Minibinder design against a DUF6974 domain-containing protein from Pseudomonadota

Target sequence: MSDIFTSVVLVTFPSEVQYDNWLTKFKTFYNKKAIEFLSENGQISQRASRVWGDDVIRITIIWTYRDYDAYERCQKFHSQWGKVGGKYIAKASGYRGYEVWSDLDVISQG

Starting binder sequence: MLAEAVRALLPYLDEDERAVVRRAVEVVANPRSSNQDAEDALDIAIYQLEFVPGPEDASPESRRARRRVIALFSELAPRYRQ

This is the structural model for those sequences.
């Protein structure tokens, strides 16, 4: 059973301008030092992707953590970003859970 | 004045810290910046310095400089919330 914990957030923006502002500040907030700190606290990855769609300005952010405790430790920092970035979004939806499968499980089988 | 006070502290910060702090000073100094941009730039710097620790072997001067920047920016940021 995997302890890997995953968090997925879909963020919807009211305009390209708000999305551009959010993204610029997101990249500033999540600089090299911040990412190293998160890794030291058990964050495995953080990825943001622009959703391909016709009239919706949306991104998907996916985090993975070593375990639930790592998620909670890192959430203290991520919540600070939420105070800044939340001013630019129309809505956000979050989904979290334990990883049930990874292609790395296949690779690691001896 | 902010730029002068912060400039004296920059040598005691590491490269990543200086970048985020310098950016905040630049945004605040720019008269074309919105209040929201200024507040956000200051808050980003504050949160970075508060939550991402400096090196374990940081000098007392480096620790004081970090705290001083946080104090300066924390005093200033609320002025842009209107």

All structures and outcomes here were computed predictions, with no experimental check.

1. The starting binder, the first reference, received E17G, D40N and Y47L. Its Glu17 (helix 2) formed a salt bridge with target Lys33. In helix 3, Asp40 paired with target Lys25 and Lys87, hydrogen-bonded to Tyr88 and touched Val84, while Tyr47 lay against target Phe29, Gln80 and Val84. The variant was expected to be a much weaker binder. It had no reliable placement, perhaps because it lost acids facing lysines.

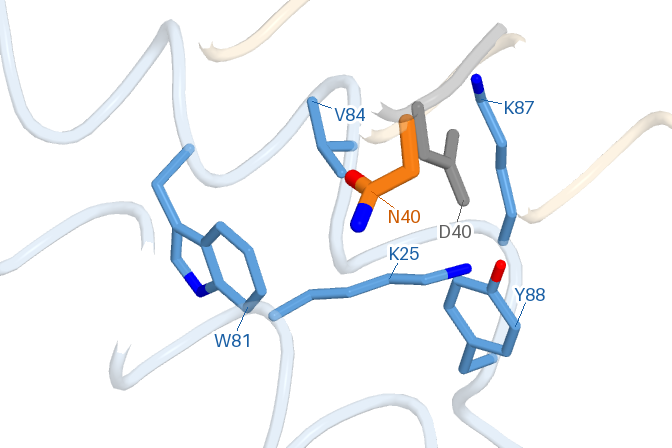
D40N overlaid on the reference pose near target Lys25, Lys87 and Tyr88, with the old side chain gray, the new one orange and target residues blue. Here and below, any dashes link polar atoms that lie close in one sampled model; some don't hold up in repeat predictions, and the text doesn't count them.

2. Next came R23M, D37A and D40P. Binder Arg23 (helix 2) grazed target Thr24 and Thr28, while Asp37 (helix 3) shared target Lys25 with Asp40. Much weaker binding was predicted. The pose was uncertain; lost salt bridges and a helix-distorting proline were both plausible causes.

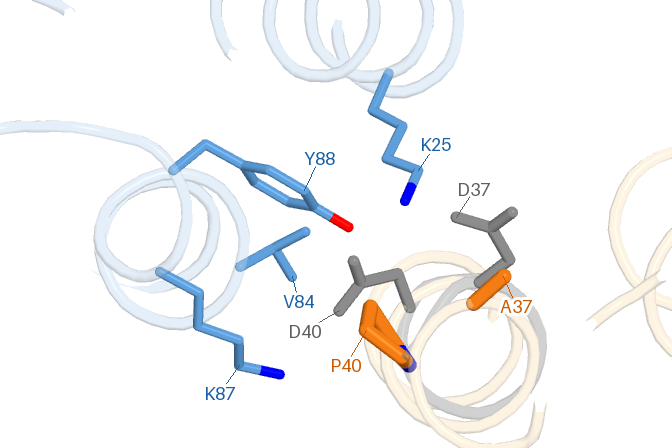
D37A and D40P overlaid on the reference pose near target Lys25 and Lys87.

3. Q48L and F51M altered helix 3, where Gln48 hydrogen-bonded to target Asn31 and the Phe29 backbone, and Phe51 rested on target Phe77 and Gln80. A weaker binder was expected. No dependable pose emerged, but leucine could not have kept those hydrogen bonds, and methionine lacked the ring.

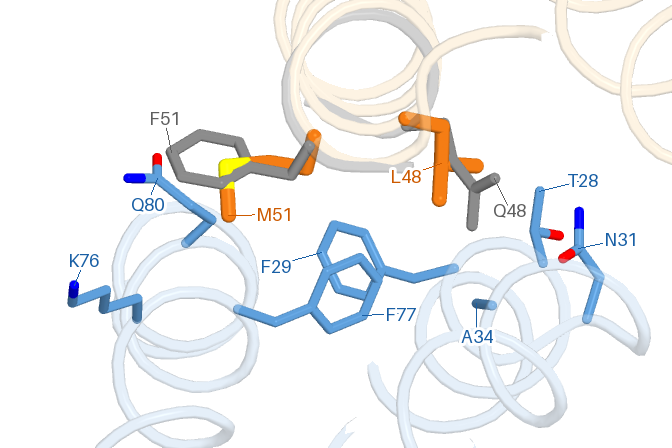
Q48L and F51M with target Phe29, Asn31, Phe77 and Gln80.

4. This step combined Q48D, at the same hydrogen-bonding position, with P53G and E61Q. The binder's loop residue Pro53 touched target Phe37, and Glu61 (helix 4) had no lasting contact. The result was expected to bind far more weakly. Its placement was unresolved, possibly reflecting aspartate's shorter reach or a looser loop.

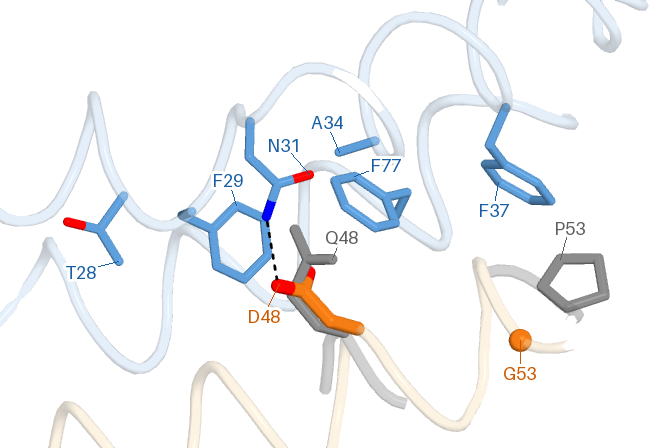
Q48D and P53G with target Phe29, Asn31 and Phe37.

5. D40E, I44W and Y47L all fell in helix 3. Between the lysine-paired Asp40 and the aromatic Tyr47, Ile44 nestled against target Lys25, Phe29 and Val84. The prediction was a much weaker binder, without a settled pose. Charge was preserved, so altered size and shape seemed the likelier cause.

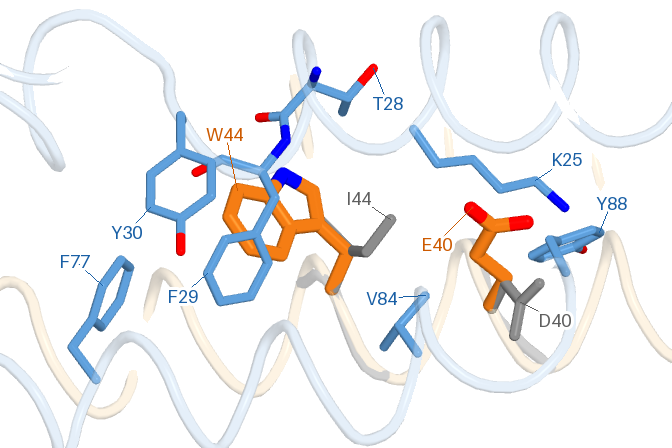
D40E and I44W overlaid on the reference pose near target Lys25, Phe29 and Val84.

6. D16E, D43L and F51Y followed. Binder Asp16 (helix 2) touched target Lys33, Asp43 (helix 3) brushed target Val84 and Lys87, and Phe51 met target Phe77 and Gln80. Expected to be a stronger binder, this variant became the reference. Glu16 stayed on Lys33, Leu43 packed against Val84, and Tyr51 added a hydrogen bond to Gln80 while keeping the ring contacts. Binder Gln36 also reached target Lys87. Added packing and hydrogen bonding may both have helped.

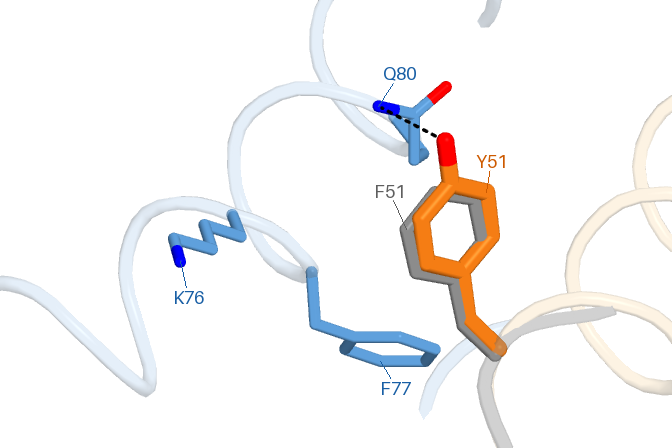
F51Y with target Lys76, Phe77 and Gln80.

7. D40M alone replaced the acid linking target Lys25, Lys87 and Tyr88. Predicted binding was much weaker. The binder adopted a different pose, with Met40 against target Phe37, Arg73, Lys76 and Phe77, suggesting that the aspartate's polar network had anchored the original orientation.

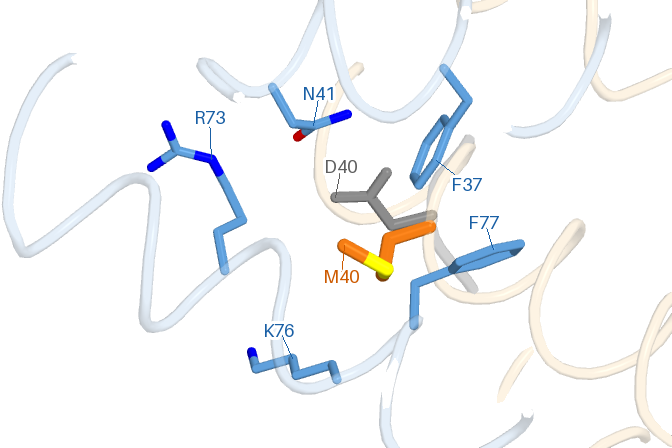
D40M with target Phe37, Arg73, Lys76 and Phe77, the reference binder laid onto the new pose.

8. V52F enlarged a binder loop residue that touched target Lys33, Phe37 and Phe77. The variant was expected to be a weaker binder. Phe52 also reached target Ala34, but binder Tyr51 traded Gln80, hydrogen bond included, for target Phe37 and Lys76, and binder Leu43 left Val84. The bulky ring probably displaced its neighbors.

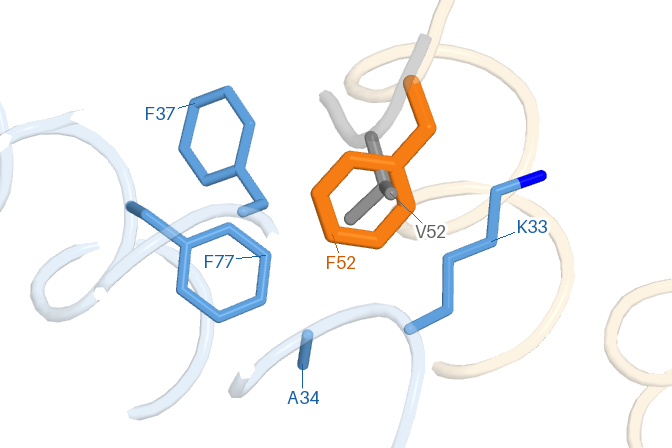
V52F with target Lys33, Ala34, Phe37 and Phe77.

9. D14E, D40Y and P53I were made together. The binder's loop residue Asp14 paired with target Lys33, Asp40 held target Lys25 and Lys87, and Pro53 touched target Phe37. A far weaker binder was predicted, with no trustworthy pose. Given step 7, losing Asp40 may have been enough.

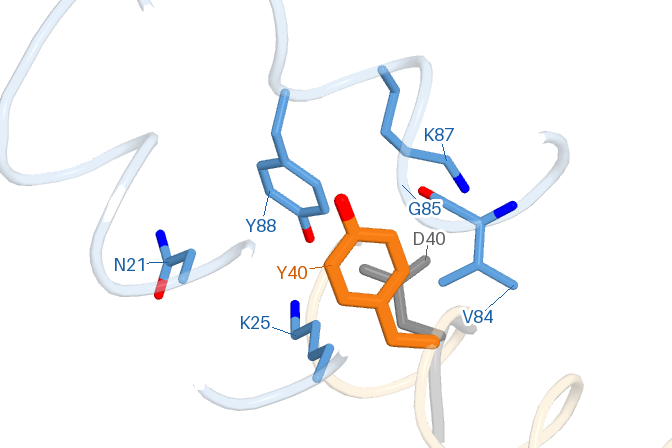
D40Y overlaid on the reference pose near target Lys25, Lys87 and Tyr88.

10. Q48Y replaced the glutamine bonded to target Asn31 and the Phe29 backbone. This design was expected to be a stronger binder and became the reference. Tyr48 gave up the backbone bond but both hydrogen-bonded to and packed against Asn31, which binder Glu16 now touched too. Closer packing at this target loop apparently outweighed the loss of the binder's Gln36 and Leu43 contacts with Lys87 and Val84, respectively.

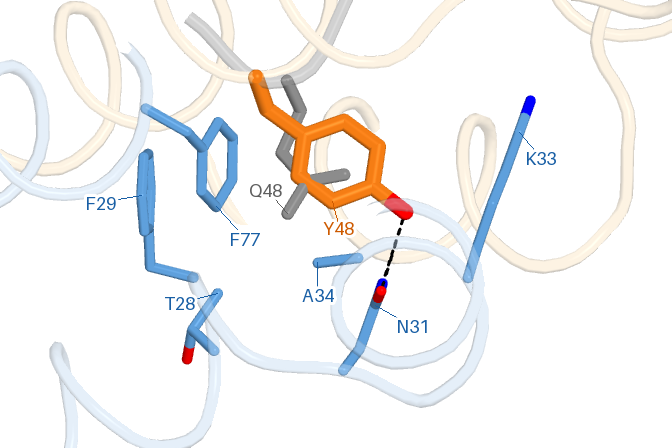
Q48Y with target Phe29, Asn31 and Lys33.

11. E17L and Q36K changed the binder glutamate paired with target Lys33 and the helix 3 glutamine resting on target Tyr88. Binding was expected to be much weaker. No clear pose was found; removing an acid and adding a lysine probably suited this lysine-rich surface poorly.

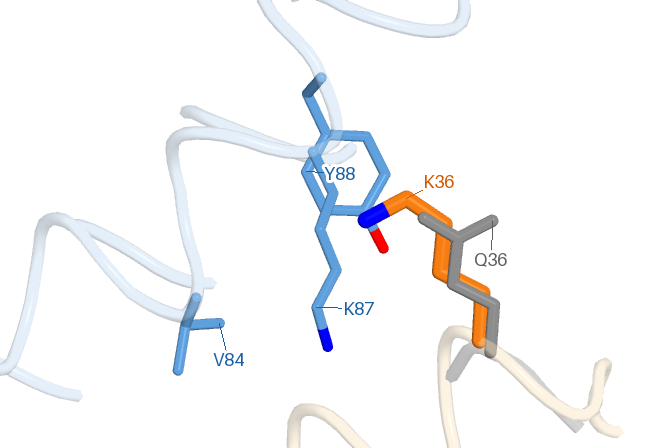
Q36K overlaid on the reference pose near target Lys87 and Tyr88.

12. D40T, Y47L and Y51F came next. Asp40 retained its lysine partners, Tyr47 covered target Phe29, Gln80, Lys83 and Val84, and Tyr51 touched target Phe77 and hydrogen-bonded to Gln80. The combination gave a much weaker predicted binder. It could not be placed reliably, and the lost charge, ring and hydroxyl could each have contributed.

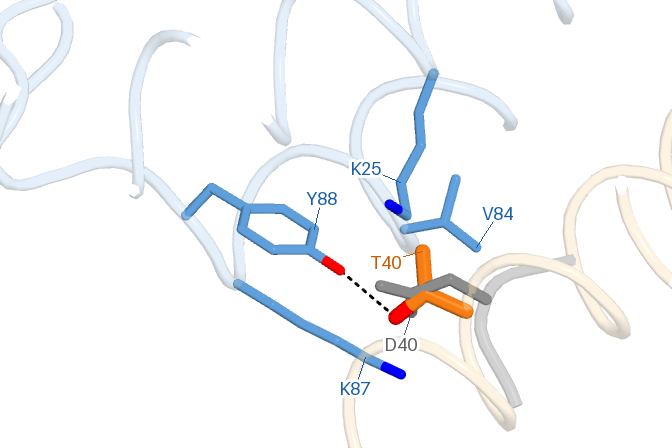
D40T with target Lys25, Val84, Lys87 and Tyr88.

13. D37E lengthened the binder acid paired with target Lys25 by one methylene. The variant was expected to be a much weaker binder and lacked a credible pose. Since charge was unchanged, the salt bridge may have depended on aspartate's shorter reach.

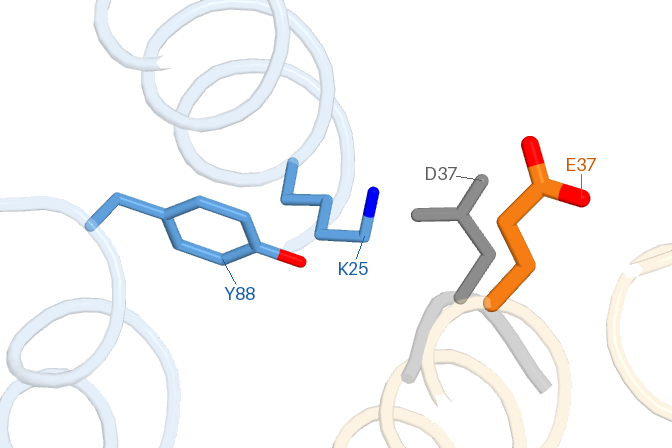
D37E with target Lys25 and Tyr88.

14. V52I and G54P modified the loop after helix 3. Val52 by now touched target Lys33, Ala34, Phe37 and Phe77, while Gly54 skimmed Lys33. A stronger binder was expected, and both replacements entered the reference. Ile52 kept the same partners and Pro54 had no persistent contact. Binder Tyr47 lost target Phe29, and binder Pro53 lost a backbone hydrogen bond to Lys33. The contacts did not explain the gain, though a snugger fit or stiffer loop might.

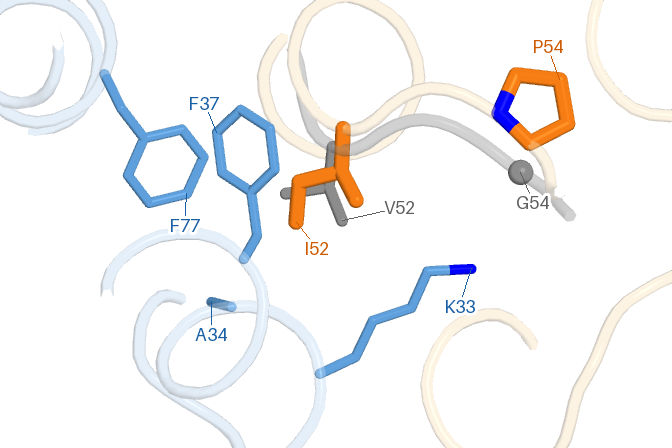
V52I and G54P with target Lys33, Ala34, Phe37 and Phe77.

15. D40S and P53A shrank the binder residues facing target Lys25 and Lys87, and target Phe37, respectively. Much weaker binding was expected, and the pose was undetermined. Serine could not form salt bridges, and alanine may have loosened the loop.

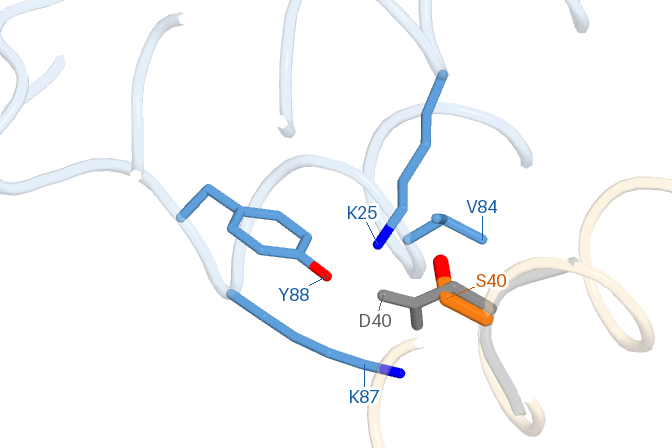
D40S overlaid on the reference pose near target Lys25, Lys87 and Tyr88.

16. Q36L replaced a binder glutamine that now hydrogen-bonded to target Tyr88 as well as touching it. This was expected to be a far weaker binder. Leu36 kept the packing but not the hydrogen bond, suggesting that the position needed a polar amide.

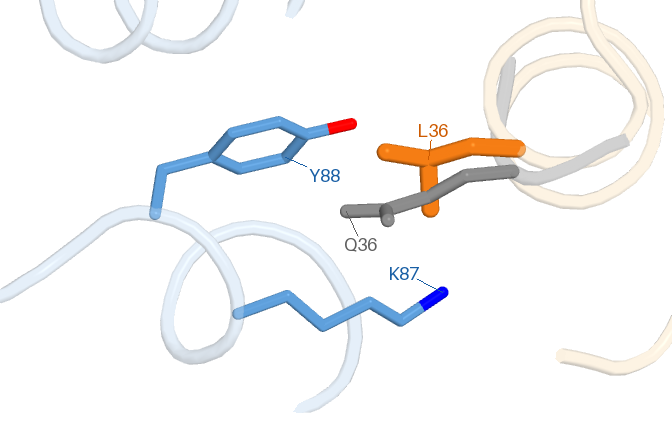
Q36L with target Lys87 and Tyr88.

17. R23N shortened the helix 2 arginine, which now lay against target Thr28. The variant was expected to be a stronger binder and became the reference. Asn23 only grazed Thr28, so contacts offered no explanation; removing a positive charge near a lysine-rich surface may have helped.

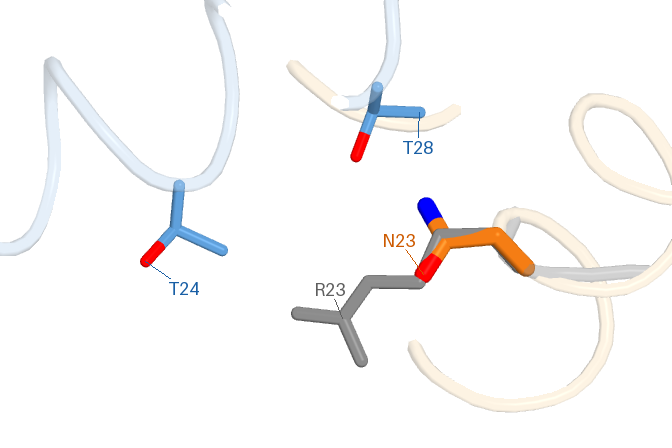
R23N with target Thr24 and Thr28.

The best design carried D16E, R23N, D43L, Q48Y, F51Y, V52I and G54P. It had a confidently modelled interface and was expected to be a much stronger binder than the starting design.

Final binder sequence: MLAEAVRALLPYLDEEERAVVRNAVEVVANPRSSNQDAEDALLIAIYYLEYIPPPEDASPESRRARRRVIALFSELAPRYRQ

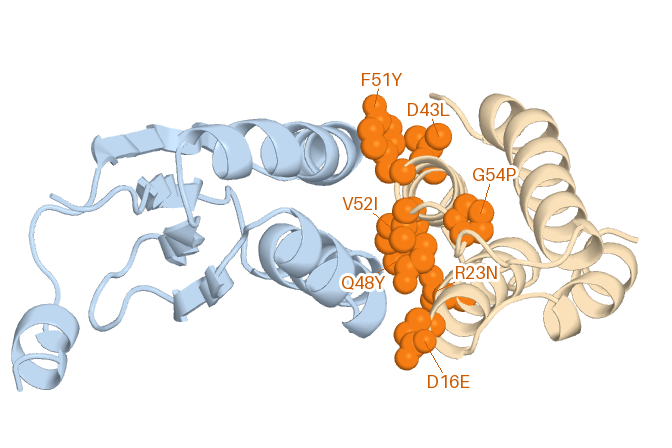
The final complex, with the target pale blue, the binder pale orange and side chains differing from the start as orange spheres.

The predictions favored a binder that met this target's lysines with well-placed acids: Asp40 between target Lys25 and Lys87, and Asp37 at Lys25. Binder Glu39 paired with target Lys87, and Asp14 and Glu17 with target Lys33, though none of these was tested alone. Beside target Tyr88, the binder's hydrogen-bonding Gln36 was preferred to leucine.

Elsewhere, the predictions favored fitted packing with polar tips: binder Tyr48 at target Asn31, Tyr51 at target Phe77 and Gln80, and a branched aliphatic residue at 52 against target Phe37 and Phe77. Binder Ile44 and Tyr47, covering target Val84, and Pro53, on target Phe37, were also retained, but had been varied only in combinations. The changes to avoid were replacing Asp40, lengthening Asp37, removing the amide at 36, putting a bulky ring at 52 and, more tentatively, adding positive charge near the target's lysines.